The target was a DUF192 domain-containing protein from a Gemmatimonadota bacterium, and the sequence used may represent a single domain of it. Its binding site consisted mostly of loops, with contributions from helix and strand.

Target sequence: MKLLVFLLAAAAAFPFAKPNAEVRLDSGGPANSVTAATEATALVIFRGDTVRAEVANTPETRGQGLMFRDAVPDGTGMLFVFDREAQRSFWMQNTFVALDVAWIDRNFVIVDIQQMEPETTDIHDGARPAMYALEVRQGWFAEKDIRVGDRCELIFSP

Starting binder, a 63-residue minibinder: PDIEDKYDPKLVARMRKDFEALLRAMRERGLPTEGLTFARFLLRHAGRYQSFQDESDVDRLEE

The predicted pose of the binder on its target:
């Protein structure tokens, strides 16, 4: 039972190797377009700063997270989407890039931010229930002056 | 990555029921619950739940 969450999204995140949206969905017709859209990307917008995020909206993609990545470029990251608002906890098992995580409630407000060190299994418990979480390279939120209490917009790719 | 989603959903569901019961019992006794999260309960106890499930399966085979 092999869950192939192969990280094609990581390849698509490379700056100029993006496949030009030539990522053709399979030939199954329009229904498969919907499935691909749920695994696509999202823009997470904080006033004048934007994260181009891969979307993790299944147990498999959320459990994989950004494991095994060589880099998480500035302005990129992963948006975790949950099916209900609840307490969420993260760690850095098999994760080689230093990350920050923001927990975001159902009103799109950051309720907690923590720094996470590579390859650690320290448990990072969100301080408040969250509907989403956003992982970016460590330091990015601080450099952009993004803080607990800030509100974002989420725009999912078509 | 999200810690909970690393585990089998059936295991998670069983452990969440026990965790919620634990929290209720602690609150009824006035015990502090700060810092006690499901992910910590899961990581600390999942191995025991997996072993118990395996023992139950063996017991059923011996019926």
């Amino acid at each position: 039972m092999k869950l192939l969450v192969f990280l094609l999204a990581a390849a698509a995140a490379f700056p100029f190797a993006k496949p030009n949206a030539e990522v053709r969905l399979d030939s199954g017709g329009p229904a498969n377009s919907v499935t691909a859209a749920t695994e696509a990307t999202a823009l997470v917008i904080f006033r004048g700063d934007t994260v181009r995020a891969e979307v993790a909206n299944t147990p498999e993609t959320r459990g994989q997270g950004l494991m095994f990545r060589d880099a998480v470029p500035d302005g990129t990251g992963m948006l975790f989407v949950f099916d209900r608002e609840a307490q969420r906890s993260f760690w850095m098992q098999n994760t080689f890039v230093a990350l920050d995580v923001a927990w975001i409630d159902r009103n799109f407000v950051i309720v907690d931010i923590q720094q996470m060190e590579p390859e650690t299994t320290d448990i990072h418990d969100g301080a408040r229930p969250a509907m989403y979480a956003l992982e970016v390279r460590q330091g990015w939120f601080a450099e952009k002056d993004i803080r607990v209490g800030d509100r974002c917009e989420l725009i999912f790719s078509p | 990555p999200d810690i909970e989603d690393k585990y089998d959903p059936k295991l998670v569901a069983r452990m969440r029921k026990d965790f919620e019961a634990l929290l209720r019992a602690m609150r009824e006794r006035g015990l502090p619950t700060e810092g006690l999260t499901f992910a910590r309960f899961l990581l600390r106890h999942a191995g025991r739940y997996q072993s118990f499930q395996d023992e139950s399966d063996v017991d059923r085979l011996e019926e």

On the target, the site included the helical residues Pro59, Arg62, Gly63 and Gln64, the strand residue Phe80, much of the loop from Phe82 to Thr95, and the loop residues Met67, Ile123 and Asp125. All structures and outcomes below were computed, not measured, and real binding may differ. Each mutant was made from, and compared with, the best design at that point, termed the incumbent.

Mutant: p.Lys17Arg; predicted classification: affinity-neutral. Binder position 17, in the first helix, made no persistent contact with the target as either lysine or arginine. The change preserved both a positive charge and a long, flexible side chain, and the starting design remained the incumbent.

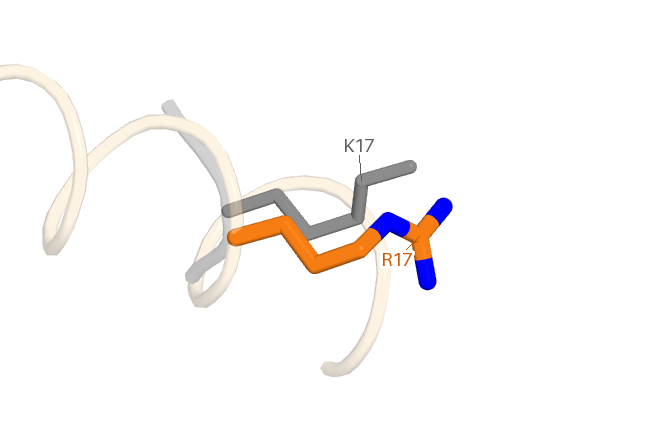
Close-up of p.Lys17Arg, with the old side chain gray and the new one orange; target residues, blue in close-ups, were too distant to be drawn here. The close-ups each come from a single predicted structure, whose polar contacts are dashed; the text counts only contacts that most of the models share.

With p.Pro1Thr on the binder, predicted binding was flat versus the incumbent. The N-terminal proline had rested against target Gly63, Gln64, Met67 and Trp91. Threonine kept the backbone hydrogen bond to Trp91 and gave up the packing against it, while reaching Gly65 and hydrogen-bonding to the Gly63 backbone. Binder Lys6 also left target Trp91 and Gln93 for Gly63. Gains and losses may have cancelled, and the change was not retained.

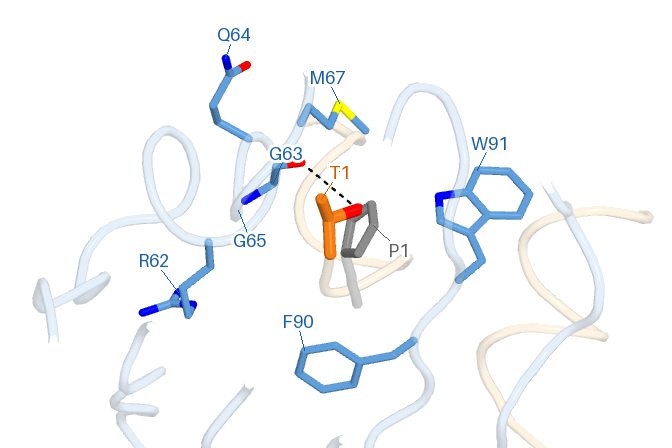
Binder change p.Pro1Thr with target Arg62 to Gly65, Met67, Phe90 and Trp91.

When p.Lys6Ser was applied, binding to the target was expected to strengthen. Lys6, in the binder's N-terminal loop, had lain against target Trp91 and hydrogen-bonded to Gln93, whereas serine only grazed Gly63 and Trp91. The sparser contacts did not explain the gain, although holding a long, charged side chain there may have cost more than it returned. This mutant became the incumbent.

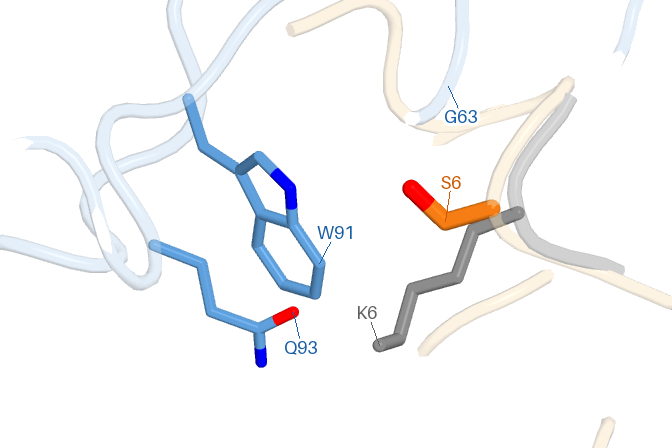
Binder change p.Lys6Ser with target Gly63, Trp91 and Gln93.

On this prediction, p.Glu62Leu made binding stronger. Binder position 62, at the end of the second helix, had no lasting target contact before or after, so any effect was presumably indirect. Leucine removed a negative charge near the helix C terminus, where such charges are generally unfavorable. The change was carried forward with Ser6.

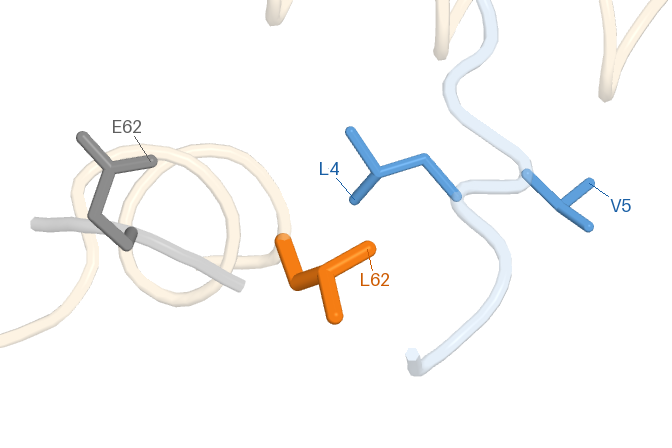
Binder change p.Glu62Leu with target Leu4 and Val5, the old binder superimposed on the new pose.

Mutant: p.Lys17Arg, now on the binder carrying Ser6 and Leu62; predicted classification: affinity-neutral. Once again, neither basic side chain engaged the target consistently from the first helix, and the incumbent stood.

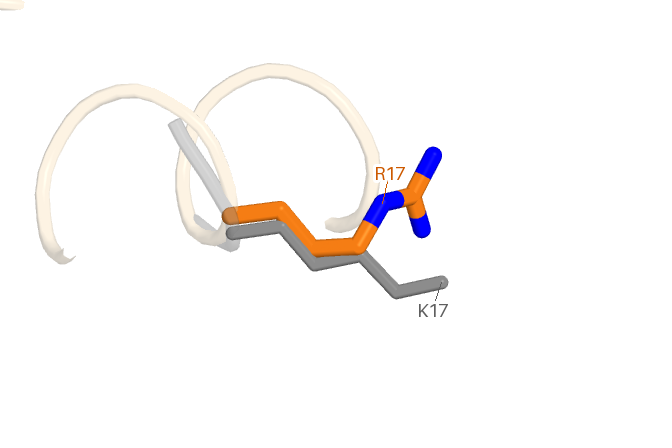
Binder change p.Lys17Arg, with no target residue near enough to be drawn.

With p.Asp5Met on the binder, predicted binding was sharply down versus the incumbent. Asp5, in the N-terminal loop, had sat against target Pro59 and Arg62 and formed a salt bridge with the arginine. Methionine kept both neighbors and added Gly63, but could not pair with the charge. The binder moved, and its Pro1 lost contact with target Gln64. Extra nonpolar contact seemed a poor substitute for the salt bridge, and Asp5 was kept.

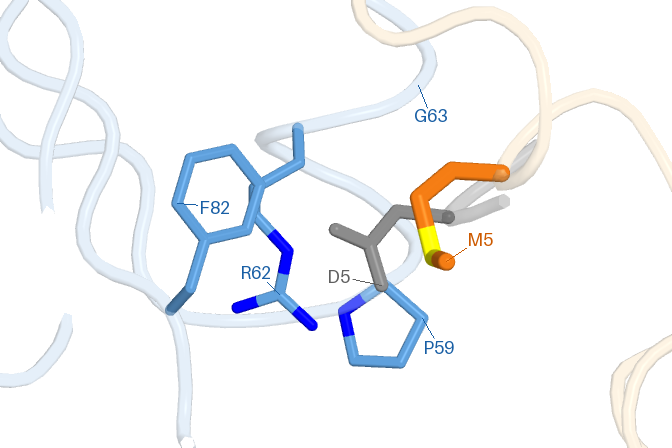
Binder change p.Asp5Met with target Pro59, Arg62, Gly63 and Phe82.

When p.Arg44Phe was applied, the hold on the target was expected to weaken. Neither residue at this position in the binder's second helix had a stable target partner, yet exchanging a charged side chain for an aromatic one altered the binding orientation. Direct contacts offered no explanation, and the change was discarded.

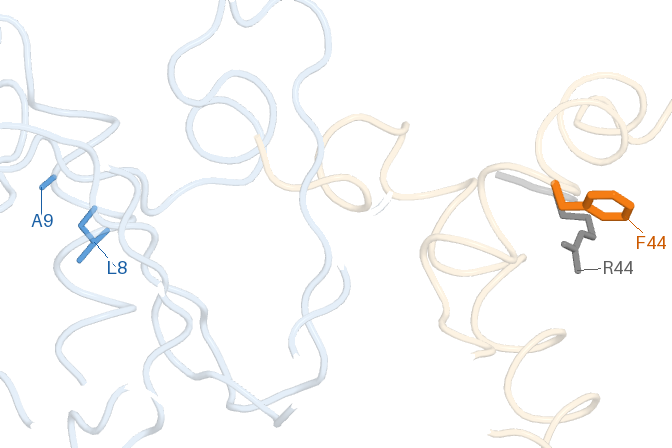
Binder change p.Arg44Phe with target Leu8 and Ala9.

On this prediction, p.Ile3Leu made binding weaker. Ile3, in the binder's N-terminal loop, had nestled among target Ser89, Phe90, Trp91 and Ile123, with a backbone hydrogen bond to Ser89. Leucine kept these interactions except the one with Phe90. Binder Ser6 gained hydrogen bonds to target Gly63 and Trp91, but binder Thr37 disengaged from target Asp125, and binder Arg40 lost its hydrogen bond to the Ile123 backbone. Isoleucine, which branches closer to the main chain, probably fitted this surface better and was retained.

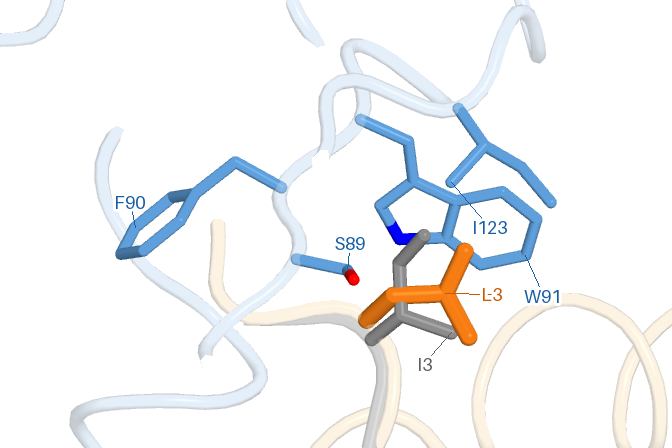
Binder change p.Ile3Leu with target Ser89, Phe90, Trp91 and Ile123.

Mutant: p.Arg40Asp; predicted classification: strongly affinity-reducing. From the binder's second helix, Arg40 had formed a salt bridge with target Asp125, lain along Ile123 and hydrogen-bonded to the Ile123 backbone. Aspartate merely brushed Ile123, and the binder was displaced. Shorter reach and a negative charge facing an acidic part of the target plausibly both contributed. The incumbent was unchanged.

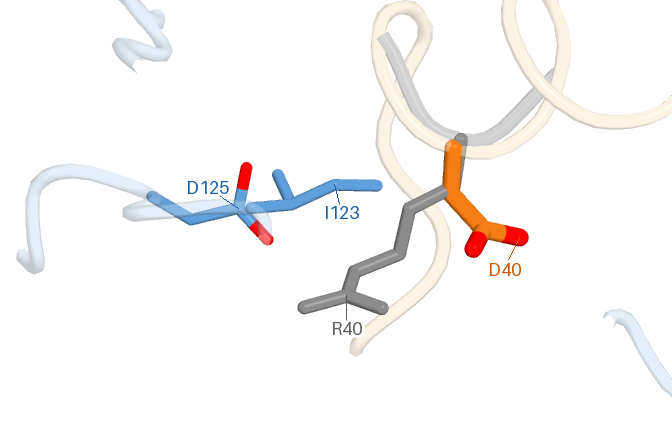
Binder change p.Arg40Asp with target Ile123 and Asp125.

With p.Leu36Ser on the binder, computed binding was level with the incumbent. This position, in the loop between the helices, formed no regular target contact as either a hydrophobic or a small polar residue. The binder settled somewhat differently without evident benefit, and Leu36 stayed.

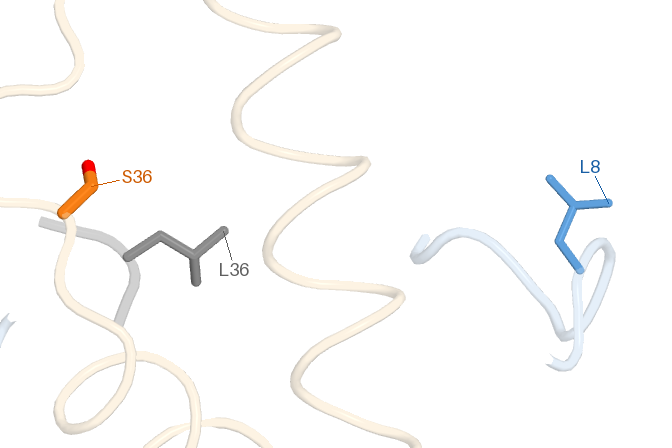
Binder change p.Leu36Ser with target Leu8.

When p.Ala25Met was applied, association with the target was expected to weaken. Ala25, in the binder's first helix, had no consistent target partner, whereas methionine reached Leu4 in the target's hydrophobic N-terminal stretch. The binder also changed position, so the added contact may have come at the expense of a better overall fit. The mutant was set aside.

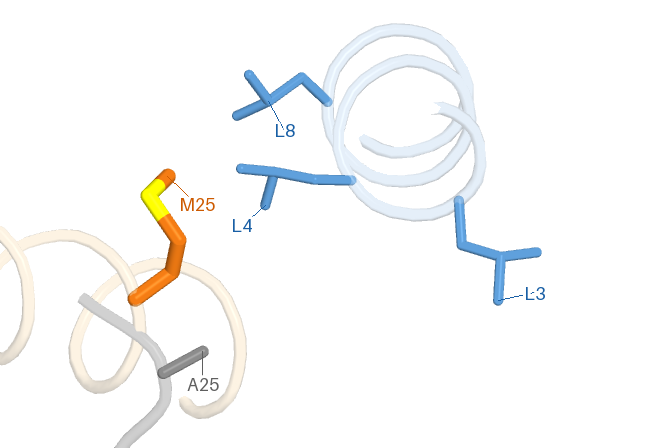
Binder change p.Ala25Met with target Leu3, Leu4 and Leu8.

On this prediction, p.Leu31Met made binding essentially no different. One hydrophobic side chain replaced another of similar size in the binder's interhelical loop, and neither maintained contact with the target. Leu31 was kept.

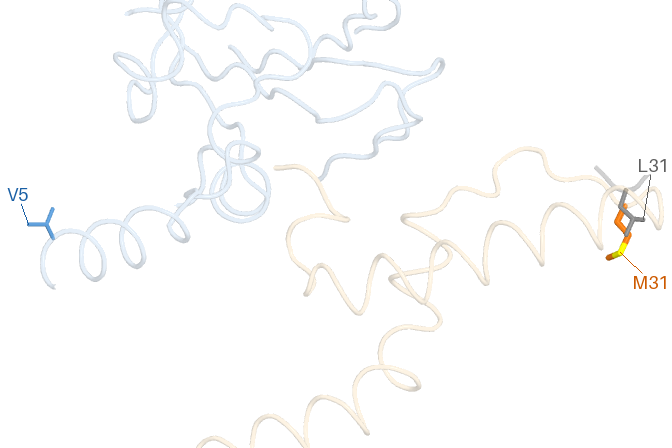
Binder change p.Leu31Met with target Val5.

Mutant: p.Asp2Ser; predicted classification: affinity-enhancing. Asp2, in the binder's N-terminal loop, had contacted target Arg62, Phe82 and Phe90, bonding to the arginine backbone to backbone without forming a salt bridge. Serine preserved all of this and also met target Phe80. Elsewhere, binder Glu4 gained a salt bridge to target Arg88, while binder Arg40 lost its hydrogen bond to the target Ile123 backbone. A small neutral residue probably suited these aromatic surroundings better than a carboxylate, which is costly to remove from water. Ser2 joined Ser6 and Leu62 in the incumbent.

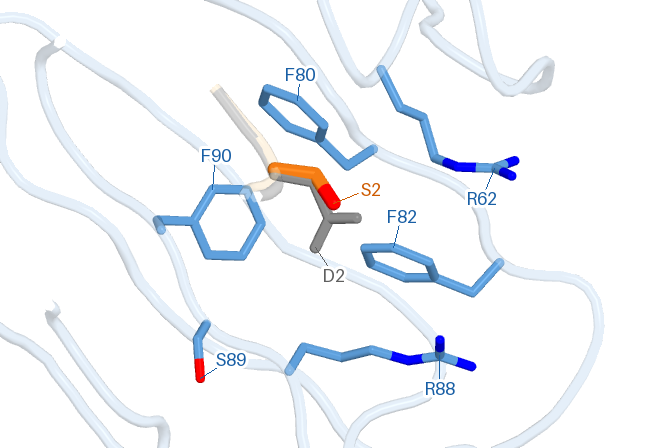
Binder change p.Asp2Ser with target Arg62, Phe80, Phe82, Arg88, Ser89 and Phe90.

With p.Phe38Asn on the binder, predicted binding was down versus the incumbent. At the start of the second helix, both side chains made only glancing contact with target Gln87, which left the loss unexplained. The aromatic ring may have supported the binder's own structure, and the change was not adopted.

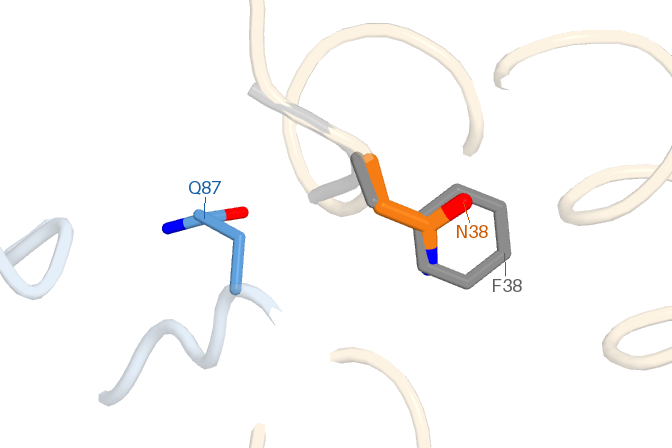
Binder change p.Phe38Asn with target Gln87, the old binder superimposed on the new pose.

When p.Glu20Arg was applied, binding was expected to persist at about the same strength. Glu20, in the binder's first helix, had formed a salt bridge with target Arg84. Arginine instead brought like charges together, and the binder adjusted its position. Tolerance of this reversal suggested that the pair contributed little, or that the movement compensated. The incumbent kept Glu20.

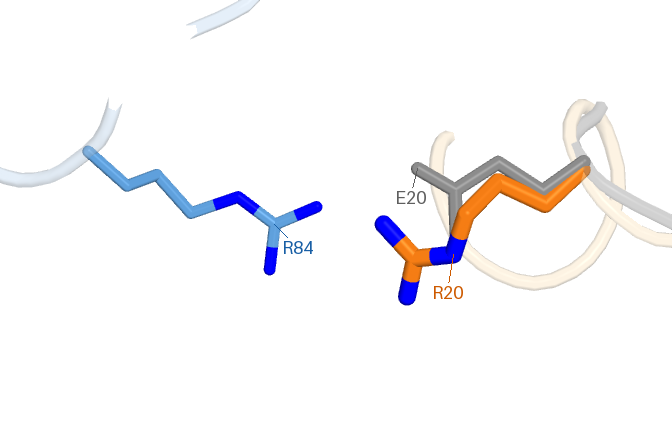
Binder change p.Glu20Arg with target Arg84, the old binder superimposed on the new pose.

On this prediction, p.Arg40Asp, now in the Ser2 background, made binding much weaker. The salt bridge to target Asp125 disappeared, and contact with Ile123 became marginal. As the binder moved, its Ala39 met target Ile123, but its Glu20 and Thr37 parted from target Arg84 and Gln87, respectively. Arg40 had already lacked its hydrogen bond to the Ile123 backbone, which pointed to charge pairing and side-chain packing as its likely contributions. It was again retained.

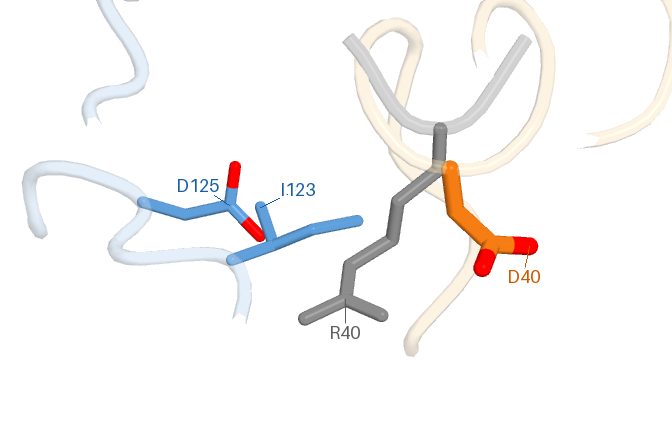
Binder change p.Arg40Asp with target Ile123 and Asp125.

Mutant: p.Phe38Glu; predicted classification: affinity-reducing. Glutamate, like phenylalanine, only skimmed target Gln87. Binder Arg40 regained its hydrogen bond to the target Ile123 backbone, while binder Glu20 lost its salt bridge to target Arg84. Since neutral asparagine had also fared worse, removal of the hydrophobic ring was a likelier common cause than added charge. Phe38 stayed.

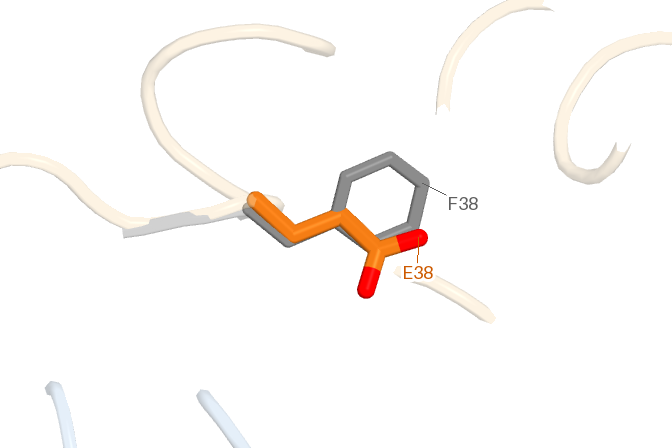
Binder change p.Phe38Glu, the old binder superimposed on the new pose, with no target residue near enough to be drawn.

With p.Thr37Asn on the binder, modelled binding was far down versus the incumbent. Thr37, in the loop just before the second helix, had fitted against target Gln87 and Asp125 and hydrogen-bonded to the latter. Asparagine retained a hydrogen bond to Asp125 and the Gln87 contact, but lost the close fit against Asp125. Threonine's compact, branched shape therefore seemed to matter beyond hydrogen bonding, although the visible difference was small for so large a loss. The change was rejected.

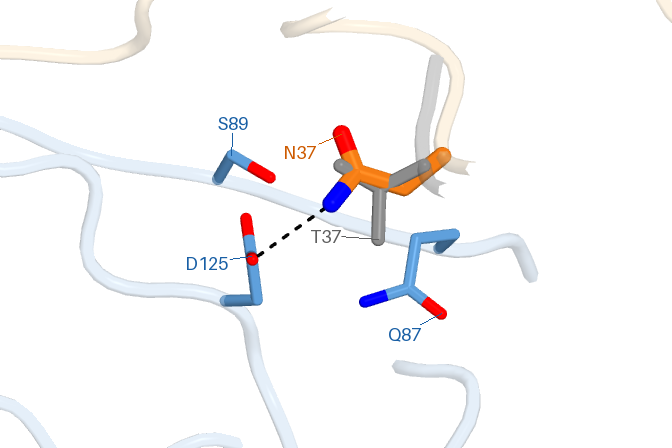
Binder change p.Thr37Asn with target Gln87, Ser89 and Asp125.

When p.Ile3Leu was applied in the Ser2 background, binding was expected to weaken greatly. Leucine kept the backbone hydrogen bond to target Ser89 and the contacts with Trp91 and Ile123, but no longer fitted against Ser89 or Phe90. A new contact between binder Pro1 and target Gly65 did not compensate. Loss of the Phe90 contact in both backgrounds suggested a requirement for shape as well as hydrophobicity, and Ile3 was kept.

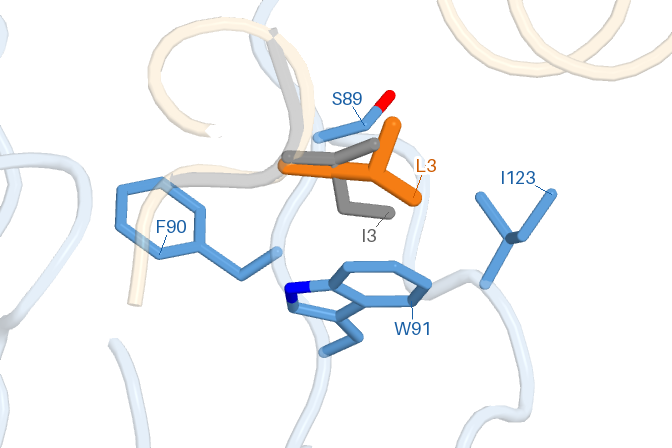
Binder change p.Ile3Leu with target Ser89, Phe90, Trp91 and Ile123.

The best design overall was p.Asp2Ser+p.Lys6Ser+p.Glu62Leu. It was predicted to bind far better than the starting design, and its interface was modelled with confidence.

Final binder sequence: PSIEDSYDPKLVARMRKDFEALLRAMRERGLPTEGLTFARFLLRHAGRYQSFQDESDVDRLLE

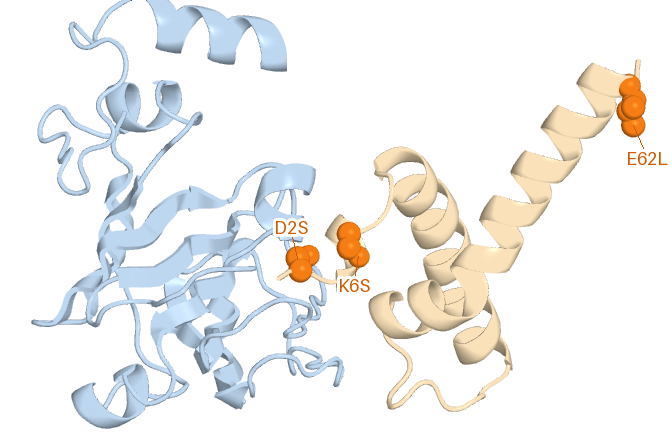
The whole final complex, with the target pale blue, the binder pale orange and the side chains that differ from the start shown as orange spheres.

Taken together, the predictions favored a binder that held this target through its N-terminal loop and the region around the start of its second helix. In the loop, binder residues 1, 2 and 3 formed backbone hydrogen bonds with target Trp91, Arg62 and Ser89, respectively. Position 1 accepted proline or threonine, position 2 favored small, neutral serine among the target's phenylalanines, and position 3 favored isoleucine. Position 5 favored aspartate opposite target Arg62, and position 6 serine over lysine. In the second region, the preferred binder residues were threonine at 37 and arginine at 40, both engaging target Asp125. Binder Leu43 lay against target Trp91 and Ile123 but was never varied.

The predictions argued most strongly against removing the salt bridges of binder Asp5 and Arg40, and against the seemingly conservative p.Ile3Leu and p.Thr37Asn, whereas the salt bridge of binder Glu20 appeared dispensable. Among binder positions with little or no direct contact, they favored leucine at 62, disfavored polar replacements for Phe38, methionine at 25 and phenylalanine at 44, and were indifferent to the changes tried at 17, 31 and 36.